Sequence changes in a nanobody against DNA endonuclease VII

The target is DNA endonuclease VII, and the binder is a nanobody of 117 residues. Structures and binding outcomes here are all computed, not measured, and would need experiments to confirm them.

Target sequence: MLKPKRAQMLKEQGGVSPITGLEITDPVLDHCHTTGNIRAVLNRWENAVLGRLENWASRLGKGIDPIRFLRGVADYLEFHRTYPTGILHPTHRTESEKRELRNKRARESRRKANIEARRAAAKETE
Starting nanobody sequence: DVQLVESGGGVVQPGGSLRLSCVASGYTGRFVYMGWYRQAPGKEREKVAHINFFGITSYADSAKGRFTISRDESKNTVYLQMNSLRPEDTAAYYCRAFDGARIRIYWGQGTLVTVSS

Modelled complex:
């Protein structure tokens, strides 16, 4: 029963996800876990991500509508992508700064190793 | 109501180019993808190109390398740039859009492309 229903719905959707517009290559039949209502055919990975989002949203505080919260998150993230504050957190390092620090530490480690190797070599000639 | 209106069709010589446009009106939601199909006389309607909400494109083998789909989000418009046209490209070209919220596919009325040798 489910395989024929899934195939029918996939055809009605034109073979694509109603969430992403991506082609469906690994179809699953999505349903509301609260009501049991069948919603649409999704890619398996979309269904898994959706399930996680719904689970996390169920943990929101009393009186917080998950749909409105998600819209607020989308608006908030879009705003800060478009208009970054320019103020970096005091402990944040850029990828360039992280890479420079790693290189500096590596040079210091090699320098210490070279000093120890020369000390060891000097003792052996003694 | 949602209406898709195609334009840019016409008669062109082999090797020529055309740019098709599709404008959506009456739209109150978000299309998860828009695209182009075509139907030659006596043949079934076939996919030509799609572009989704993320800008990811998909082309039929017959269109790859010659046709380019693009989207103008500010105008709710999709374009199909068709280069190196061949007589085999002669068809009615239809715009298609998928409203993910309503789970509904919309079609335009079509624009005719004729490539005459």
């Amino acid at each position: 029963m489910l395989k024929p229903k899934r195939a029918q719905m996939l055809k009605e959707q034109g073979g694509v996800s109603p969430i992403t517009g991506l082609e469906i290559t690994d179809p699953v039949l999505d349903h509301c876990h609260t009501t049991g209502n069948i919603r649409a055919v999704l890619n398996r990975w979309e269904n898994a991500v959706l399930g996680r989002l719904e689970n996390w949203a169920s943990r929101l505080g009393k009186g917080i509508d998950p749909i409105r919260f998600l819209r607020g998150v989308a608006d908030y993230l879009e705003f800060h992508r478009t208009y970054p504050t320019g103020i970096l957190h005091p402990t944040h390092r850029t990828e360039s700064e992280k890479r420079e620090l790693r290189n500096k530490r590596a040079r210091e480690s090699r320098r210490k190793a070279n000093i120890e190797a020369r000390r060891a070599a000097a003792k052996e000639t003694e | 109501d949602v209406q898709l209106v195609e334009s840019g069709g016409g008669v062109v010589q082999p090797g020529g180019s055309l740019r098709l446009s599709c404008v959506a009106s009456g739209y109150t939601g978000r299309f998860v993808y828009m695209g182009w199909y075509r139907q030659a006389p006596g043949k079934e309607r076939e996919k030509v190109a799609h572009i989704n909400f993320f800008g990811i494109t998909s082309y039929a083998d017959s269109a790859k390398g010659r046709f380019t789909i693009s989207r103008d989000e500010s105008k709710n418009t999709v374009y199909l740039q068709m280069n190196s046209l061949r007589p085999e490209d002669t068809a009615a070209y239809y715009c298609r859009a998928f409203d993910g919220a309503r789970i509904r596919i919309y079609w335009g009325q079509g624009t005719l492309v004729t490539v005459s040798s």

The first round combines three mutations in the binder, R30M + F54Y + G100M. For this variant, the interface with the target is predicted to bind worse, so the starting sequence remains the working design. In that design F54, in CDR2, packs against the target's T20, while G100, in CDR3, only grazes P18 and R30, in CDR1, has no lasting contact. The variant has no reliably predicted pose, so its new contacts cannot be read. One possible reason is that methionine puts bulk at position 100, where glycine had no side chain, but the three changes are not separated.

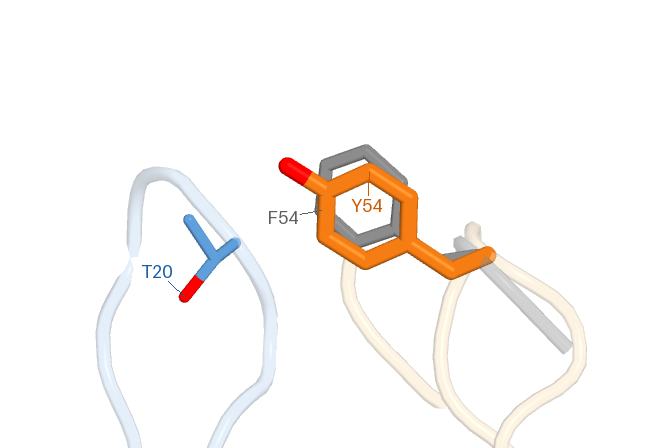
Close-up of F54Y near the target's T20, with the variant laid onto the earlier pose; the old side chain is gray, the new one orange and the target residue blue. Only one of the repeated predictions is pictured each time, with dashes for its possible hydrogen bonds; the text counts only contacts that most of the models share.

The second round tests S58K + F98L + I103V: a better binder, by prediction, and all three mutations are carried forward. At position 58, in CDR2, serine made only slight contact with the target's E23, whereas lysine forms a salt bridge with it. In CDR3, L98 keeps the packing on V16 but gives up that of F98 on Q13 and P18, while V103 holds P18 and adds Q13 and A40. Nearby, the binder's I105 now packs on Q13. The new pairing of opposite charges at E23 probably helps, though the round does not isolate it.

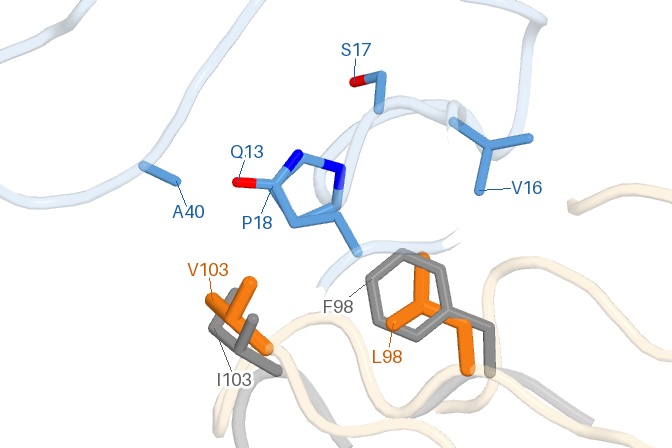
Close-up of F98L and I103V beside the target's Q13, V16, S17, P18 and A40.

The third round makes R30S + K58R + G100S. Against the working design, this combination likely loses on binding, and none of it is kept. K58 had the salt bridge with the target's E23, G100 lay lightly against P18, and R30 had no steady contact. Arginine is also positively charged, so charge alone does not account for the result. With no dependable pose for the variant, the contacts leave the loss unexplained.

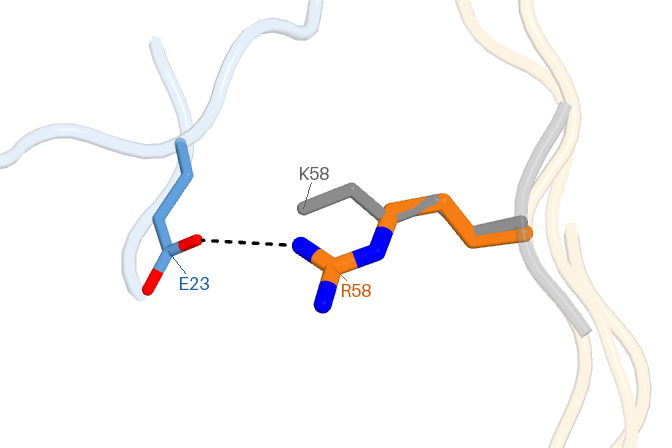
Close-up of K58R beside the target's E23.

The fourth round changes three CDR3 residues, R96Q + V103P + I105V. Together they may render the binder, relative to the working design, less potent at binding the target, and the working design stands. Before the change, V103 packs on the target's Q13, P18 and A40, I105 packs on Q13, and R96 brushes G14. The model does not place the variant with confidence. Proline restricts the backbone, which may disturb the loop at position 103, but the other two mutations could contribute as much.

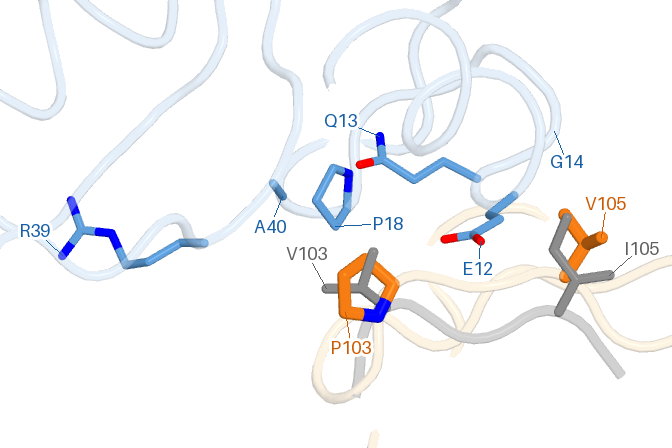
Close-up of V103P and I105V beside the target's E12, Q13, G14, P18, R39 and A40.

The fifth round is a single mutation in CDR1, V32I. If it is made, binding to the target is likely to be much poorer, so V32 stays. This valine packs on the target's P18, I19 and G21. Isoleucine is just as greasy but slightly larger, and the extra bulk may not be accommodated in so close a contact. The variant's own pose is too uncertain to show where a clash would fall. Since nothing else changes, the predicted loss belongs to this substitution.

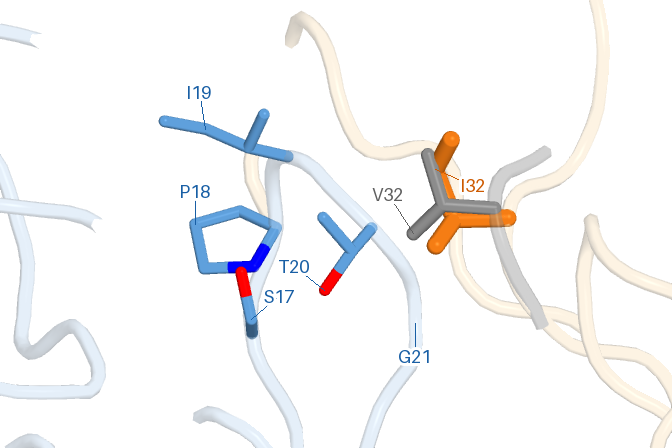
Close-up of V32I beside the target's S17, P18, I19, T20 and G21.

The sixth round joins R30V + R96F + G100Y + I105S. For this variant, the interface with the target is predicted to bind far worse, and the working design is unchanged. The main contact at stake is I105 packing on the target's Q13; R96 and G100 make only light contact, with G14 and P18 respectively, and R30 makes none that lasts. Serine is smaller and more polar than isoleucine, so it probably offers less packing at position 105. No trustworthy pose emerges, and the four effects cannot be told apart.

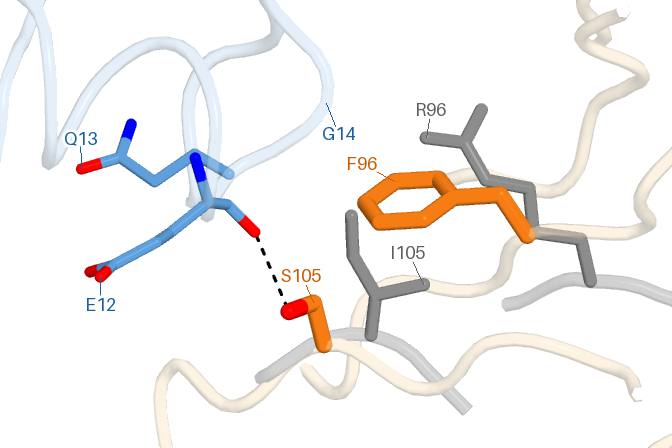
Close-up of I105S and R96F beside the target's E12, Q13 and G14.

The seventh round brings together F54S + I56H + V103F + I105H: a far worse binder, by prediction, and nothing is carried over. In the working design F54 packs on the target's T20, I56 lies loosely against L22, V103 packs on Q13, P18 and A40, and I105 packs on Q13. Three of the four replacements are more polar than what they replace, which may weaken a largely nonpolar set of contacts. The variant's binding pose is unresolved, so no single position can be held responsible.

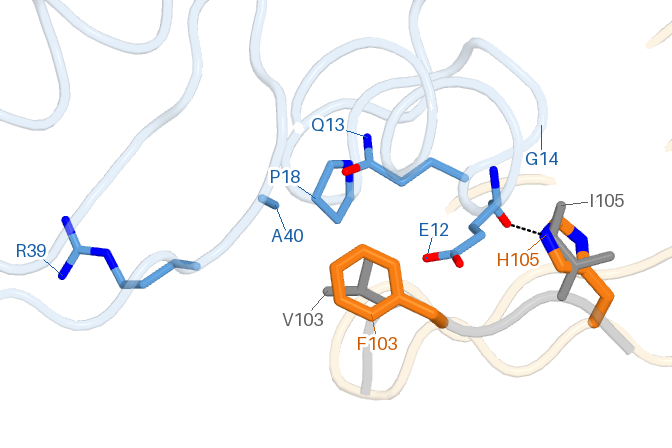
Close-up of V103F and I105H beside the target's E12, Q13, G14, P18, R39 and A40.

The eighth round makes one mutation in CDR3, I105L. Against the working design, it likely wins on binding, and L105 is carried forward. The contact at position 105 itself becomes lighter: I105 packed on the target's Q13, while L105 only skims E12, Q13 and G14. The gains lie beside it, where the binder's R96 now hydrogen-bonds to the backbone of G14 and L98 packs on Q13. Leucine has the same size as isoleucine but a different shape, which perhaps lets these neighbors settle better.

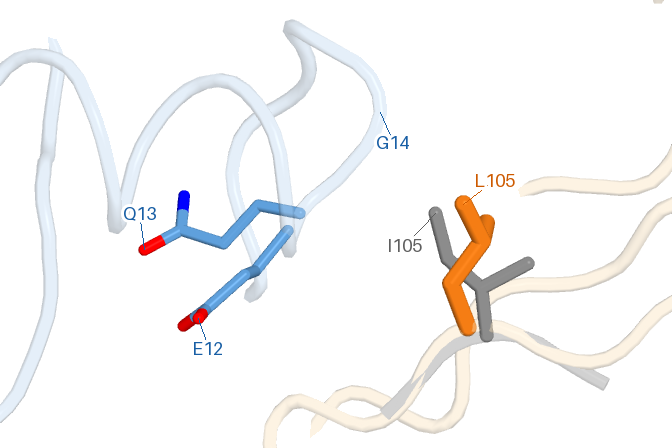
Close-up of I105L beside the target's E12, Q13 and G14.

The ninth round changes a single CDR1 residue, Y33N. The mutation may render the binder, relative to the working design, more potent at binding the target, and N33 joins the working design. Y33 packed on the target's V16. N33 keeps that contact, adds packing on G21 and hydrogen-bonds to the G21 backbone. Elsewhere in the binder, N52 gains a hydrogen bond to the backbone of T20, I56 packs on L22, and L105 now packs on Q13. A small polar side chain seems to suit this spot, where it can meet the backbone closely.

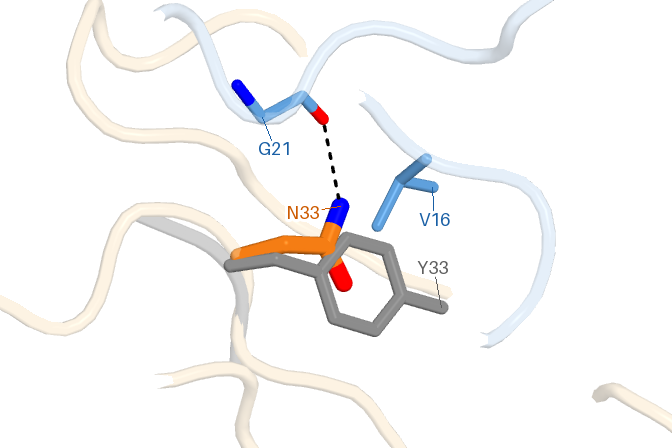
Close-up of Y33N beside the target's V16 and G21.

The tenth round combines K58Y + R96Y + L105I. If these mutations are made, binding to the target is likely to be much poorer, and the working design keeps K58, R96 and L105. Here the variant's contacts can be read. Y58 loses the salt bridge to the target's E23 and scarcely meets it, Y96 has no steady contact where R96 had bonded to the G14 backbone, and I105 keeps Q13 but not G14. The binder's L98 also lets go of V16. Replacing two positive side chains with neutral tyrosines probably contributes, although the shares are unknown.

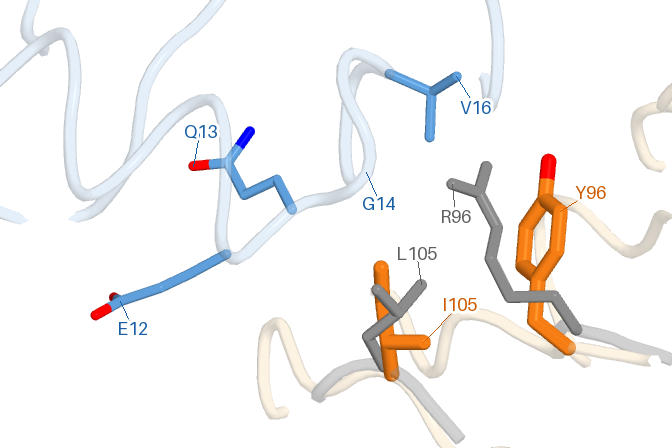
Close-up of L105I and R96Y beside the target's E12, Q13, G14 and V16.

The eleventh round tests N52F + L98S + G100I. For this variant, the interface with the target is predicted to bind far worse, and the mutations are dropped. N52, in CDR2, hydrogen-bonds to the backbone of the target's T20 and packs on G21, and L98 packs on Q13, V16 and P18. Phenylalanine cannot make the side-chain hydrogen bond that asparagine makes, and serine offers less nonpolar surface than leucine. Either could matter, but the pose is not settled enough to judge.

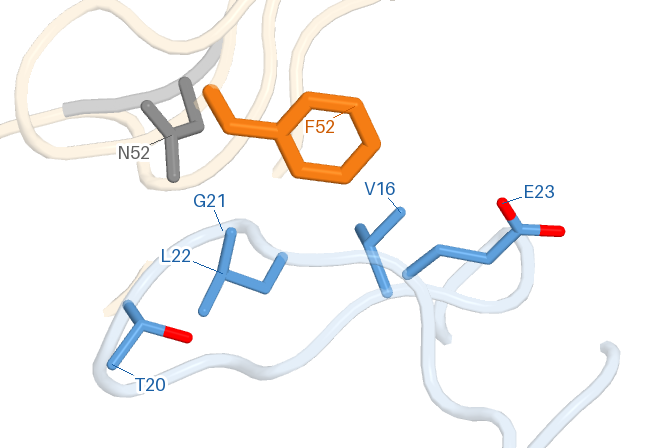
Close-up of N52F near the target's V16, T20, G21, L22 and E23, with the variant laid onto the earlier pose.

The twelfth round is R30E alone: no real change in binding, by prediction, so the working design keeps R30. Neither arginine nor glutamate at this CDR1 position has a steady contact with the target, which fits the result even though the charge is reversed. The binder's F53 does pick up packing on T20, but this brings no predicted gain.

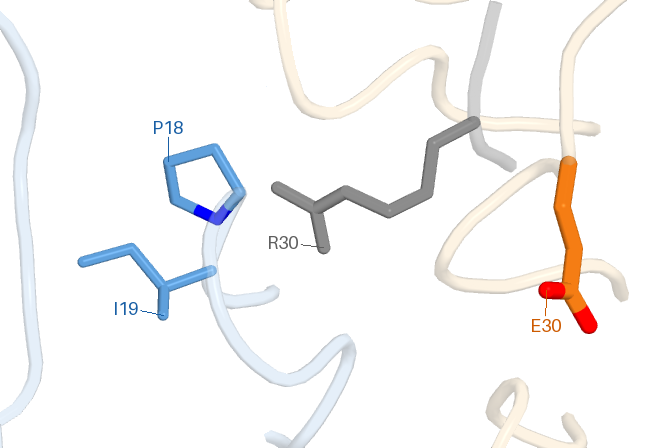
Close-up of R30E near the target's P18 and I19.

The thirteenth round makes L105V. Against the working design, it likely loses on binding, and leucine is retained. L105 packs on the target's Q13 and G14; V105 still reaches Q13 but no longer packs on G14. Valine is the shorter side chain, so lost reach is a plausible cause.

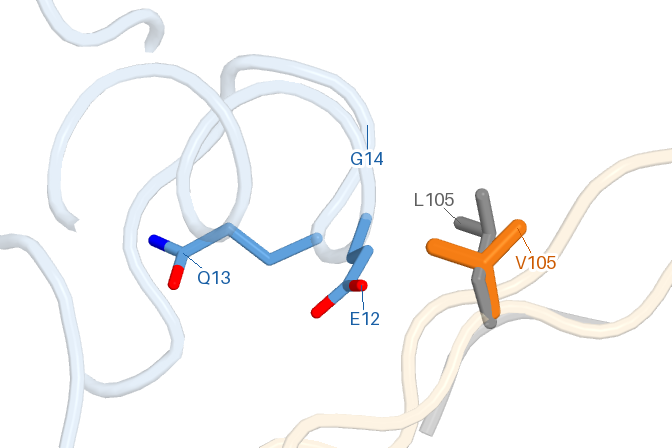
Close-up of L105V beside the target's E12, Q13 and G14.

The fourteenth round puts a different side chain at the same position, L105M. It may render the binder, relative to the working design, less potent at binding the target, and L105 stays again. This time the G14 packing survives and the Q13 packing goes. The binder's N33 also loses its packing on G21, and I56 its packing on L22. Methionine is long and flexible, and it may fill this space less neatly than leucine.

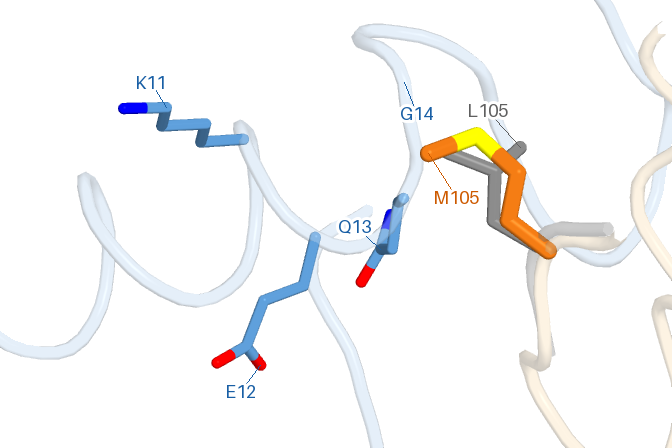
Close-up of L105M beside the target's K11, E12, Q13 and G14.

The fifteenth round makes L105A. If this mutation is made, binding to the target is likely to be much poorer, and it is not kept. A105 just touches the target's E12, and the packing on Q13 and G14 is gone. The binder's R96 loses both its hydrogen bond to the G14 backbone and its packing there, and N33 no longer packs on G21. Alanine is probably too small to support this part of the interface.

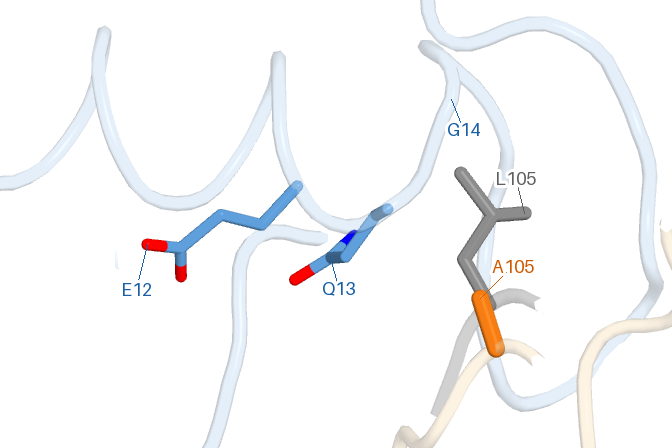
Close-up of L105A beside the target's E12, Q13 and G14.

The sixteenth round combines R30E + F53K + T57I + A101P. For this variant, the interface with the target is predicted to bind better, and all four mutations enter the working design. In CDR2, F53 had only brushed the target's T20, while K53 hydrogen-bonds to the backbone of I19. P101 makes slight contact with P18, and neither E30 nor I57 has a steady contact. The new hydrogen bond is a likely contributor. R30E was neutral when tested alone, but the other three mutations are never separated.

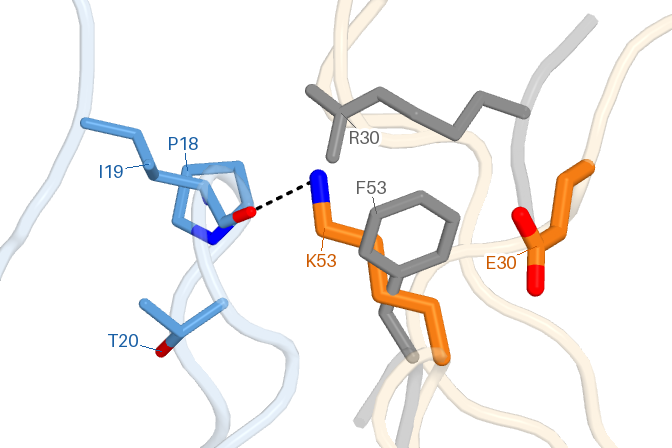
Close-up of F53K and R30E near the target's P18, I19 and T20.

The seventeenth round tests N33R + L98P + G100S + V103T: a far worse binder, by prediction, and the working design is left as it was. The mutations replace N33, which packs on the target's V16 and hydrogen-bonds to the G21 backbone, L98, which packs on Q13 and V16, and V103, which packs on Q13, P18 and A40. Arginine is much bulkier than asparagine and may not fit so close to the target. The modelled pose is unreliable, and the contributions remain mixed.

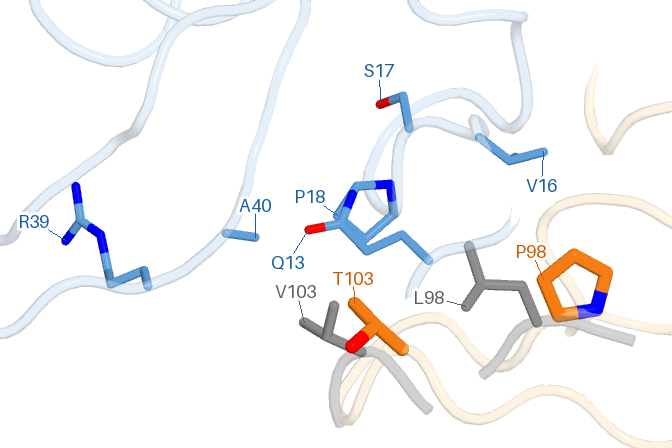
Close-up of V103T and L98P beside the target's Q13, V16, S17, P18, R39 and A40.

The best design overall is therefore the one from the sixteenth round, predicted to bind far better than the starting nanobody. It carries R30E, Y33N, F53K, T57I, S58K, F98L, A101P, I103V and I105L.

Final nanobody sequence: DVQLVESGGGVVQPGGSLRLSCVASGYTGEFVNMGWYRQAPGKEREKVAHINKFGIIKYADSAKGRFTISRDESKNTVYLQMNSLRPEDTAAYYCRALDGPRVRLYWGQGTLVTVSS

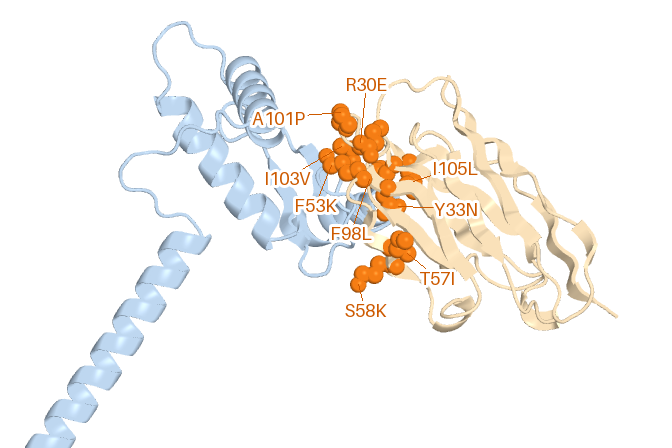
The whole final complex, with the target in pale blue, the binder in pale orange and the side chains that differ from the start as orange spheres.

For this target, the predictions favor a binder that fits small nonpolar side chains closely against the loop from V16 to L22 and places polar or charged groups where they can meet the backbone or E23. The clearest evidence comes from mutations tested alone. Position 105 favors leucine: isoleucine, valine, methionine and alanine all rank lower, so shape appears to matter as well as size. Position 32 favors valine over the larger isoleucine, and position 33 favors asparagine over tyrosine. Position 30 tolerates either charge, having no steady contact.

Other preferences are less certain because the mutations came in groups. Lysine at 58 appears to suit the acidic E23, which K47 also engages through a salt bridge, and lysine at 53 may help by reaching the I19 backbone. Leucine at 98 and valine at 103 accompany a gain, as nonpolar contacts to Q13, V16, P18 and A40. Keeping R96 near G14, N52 near T20 and G21, and F54 on T20 also looks prudent, since every group that replaces one of them ranks lower. The same holds for G100, where each larger residue tried sits in a losing group. What the predictions advise against is added bulk at position 32, a shortened side chain at 105, and, more tentatively, proline or polar substitutions at 98 and 103.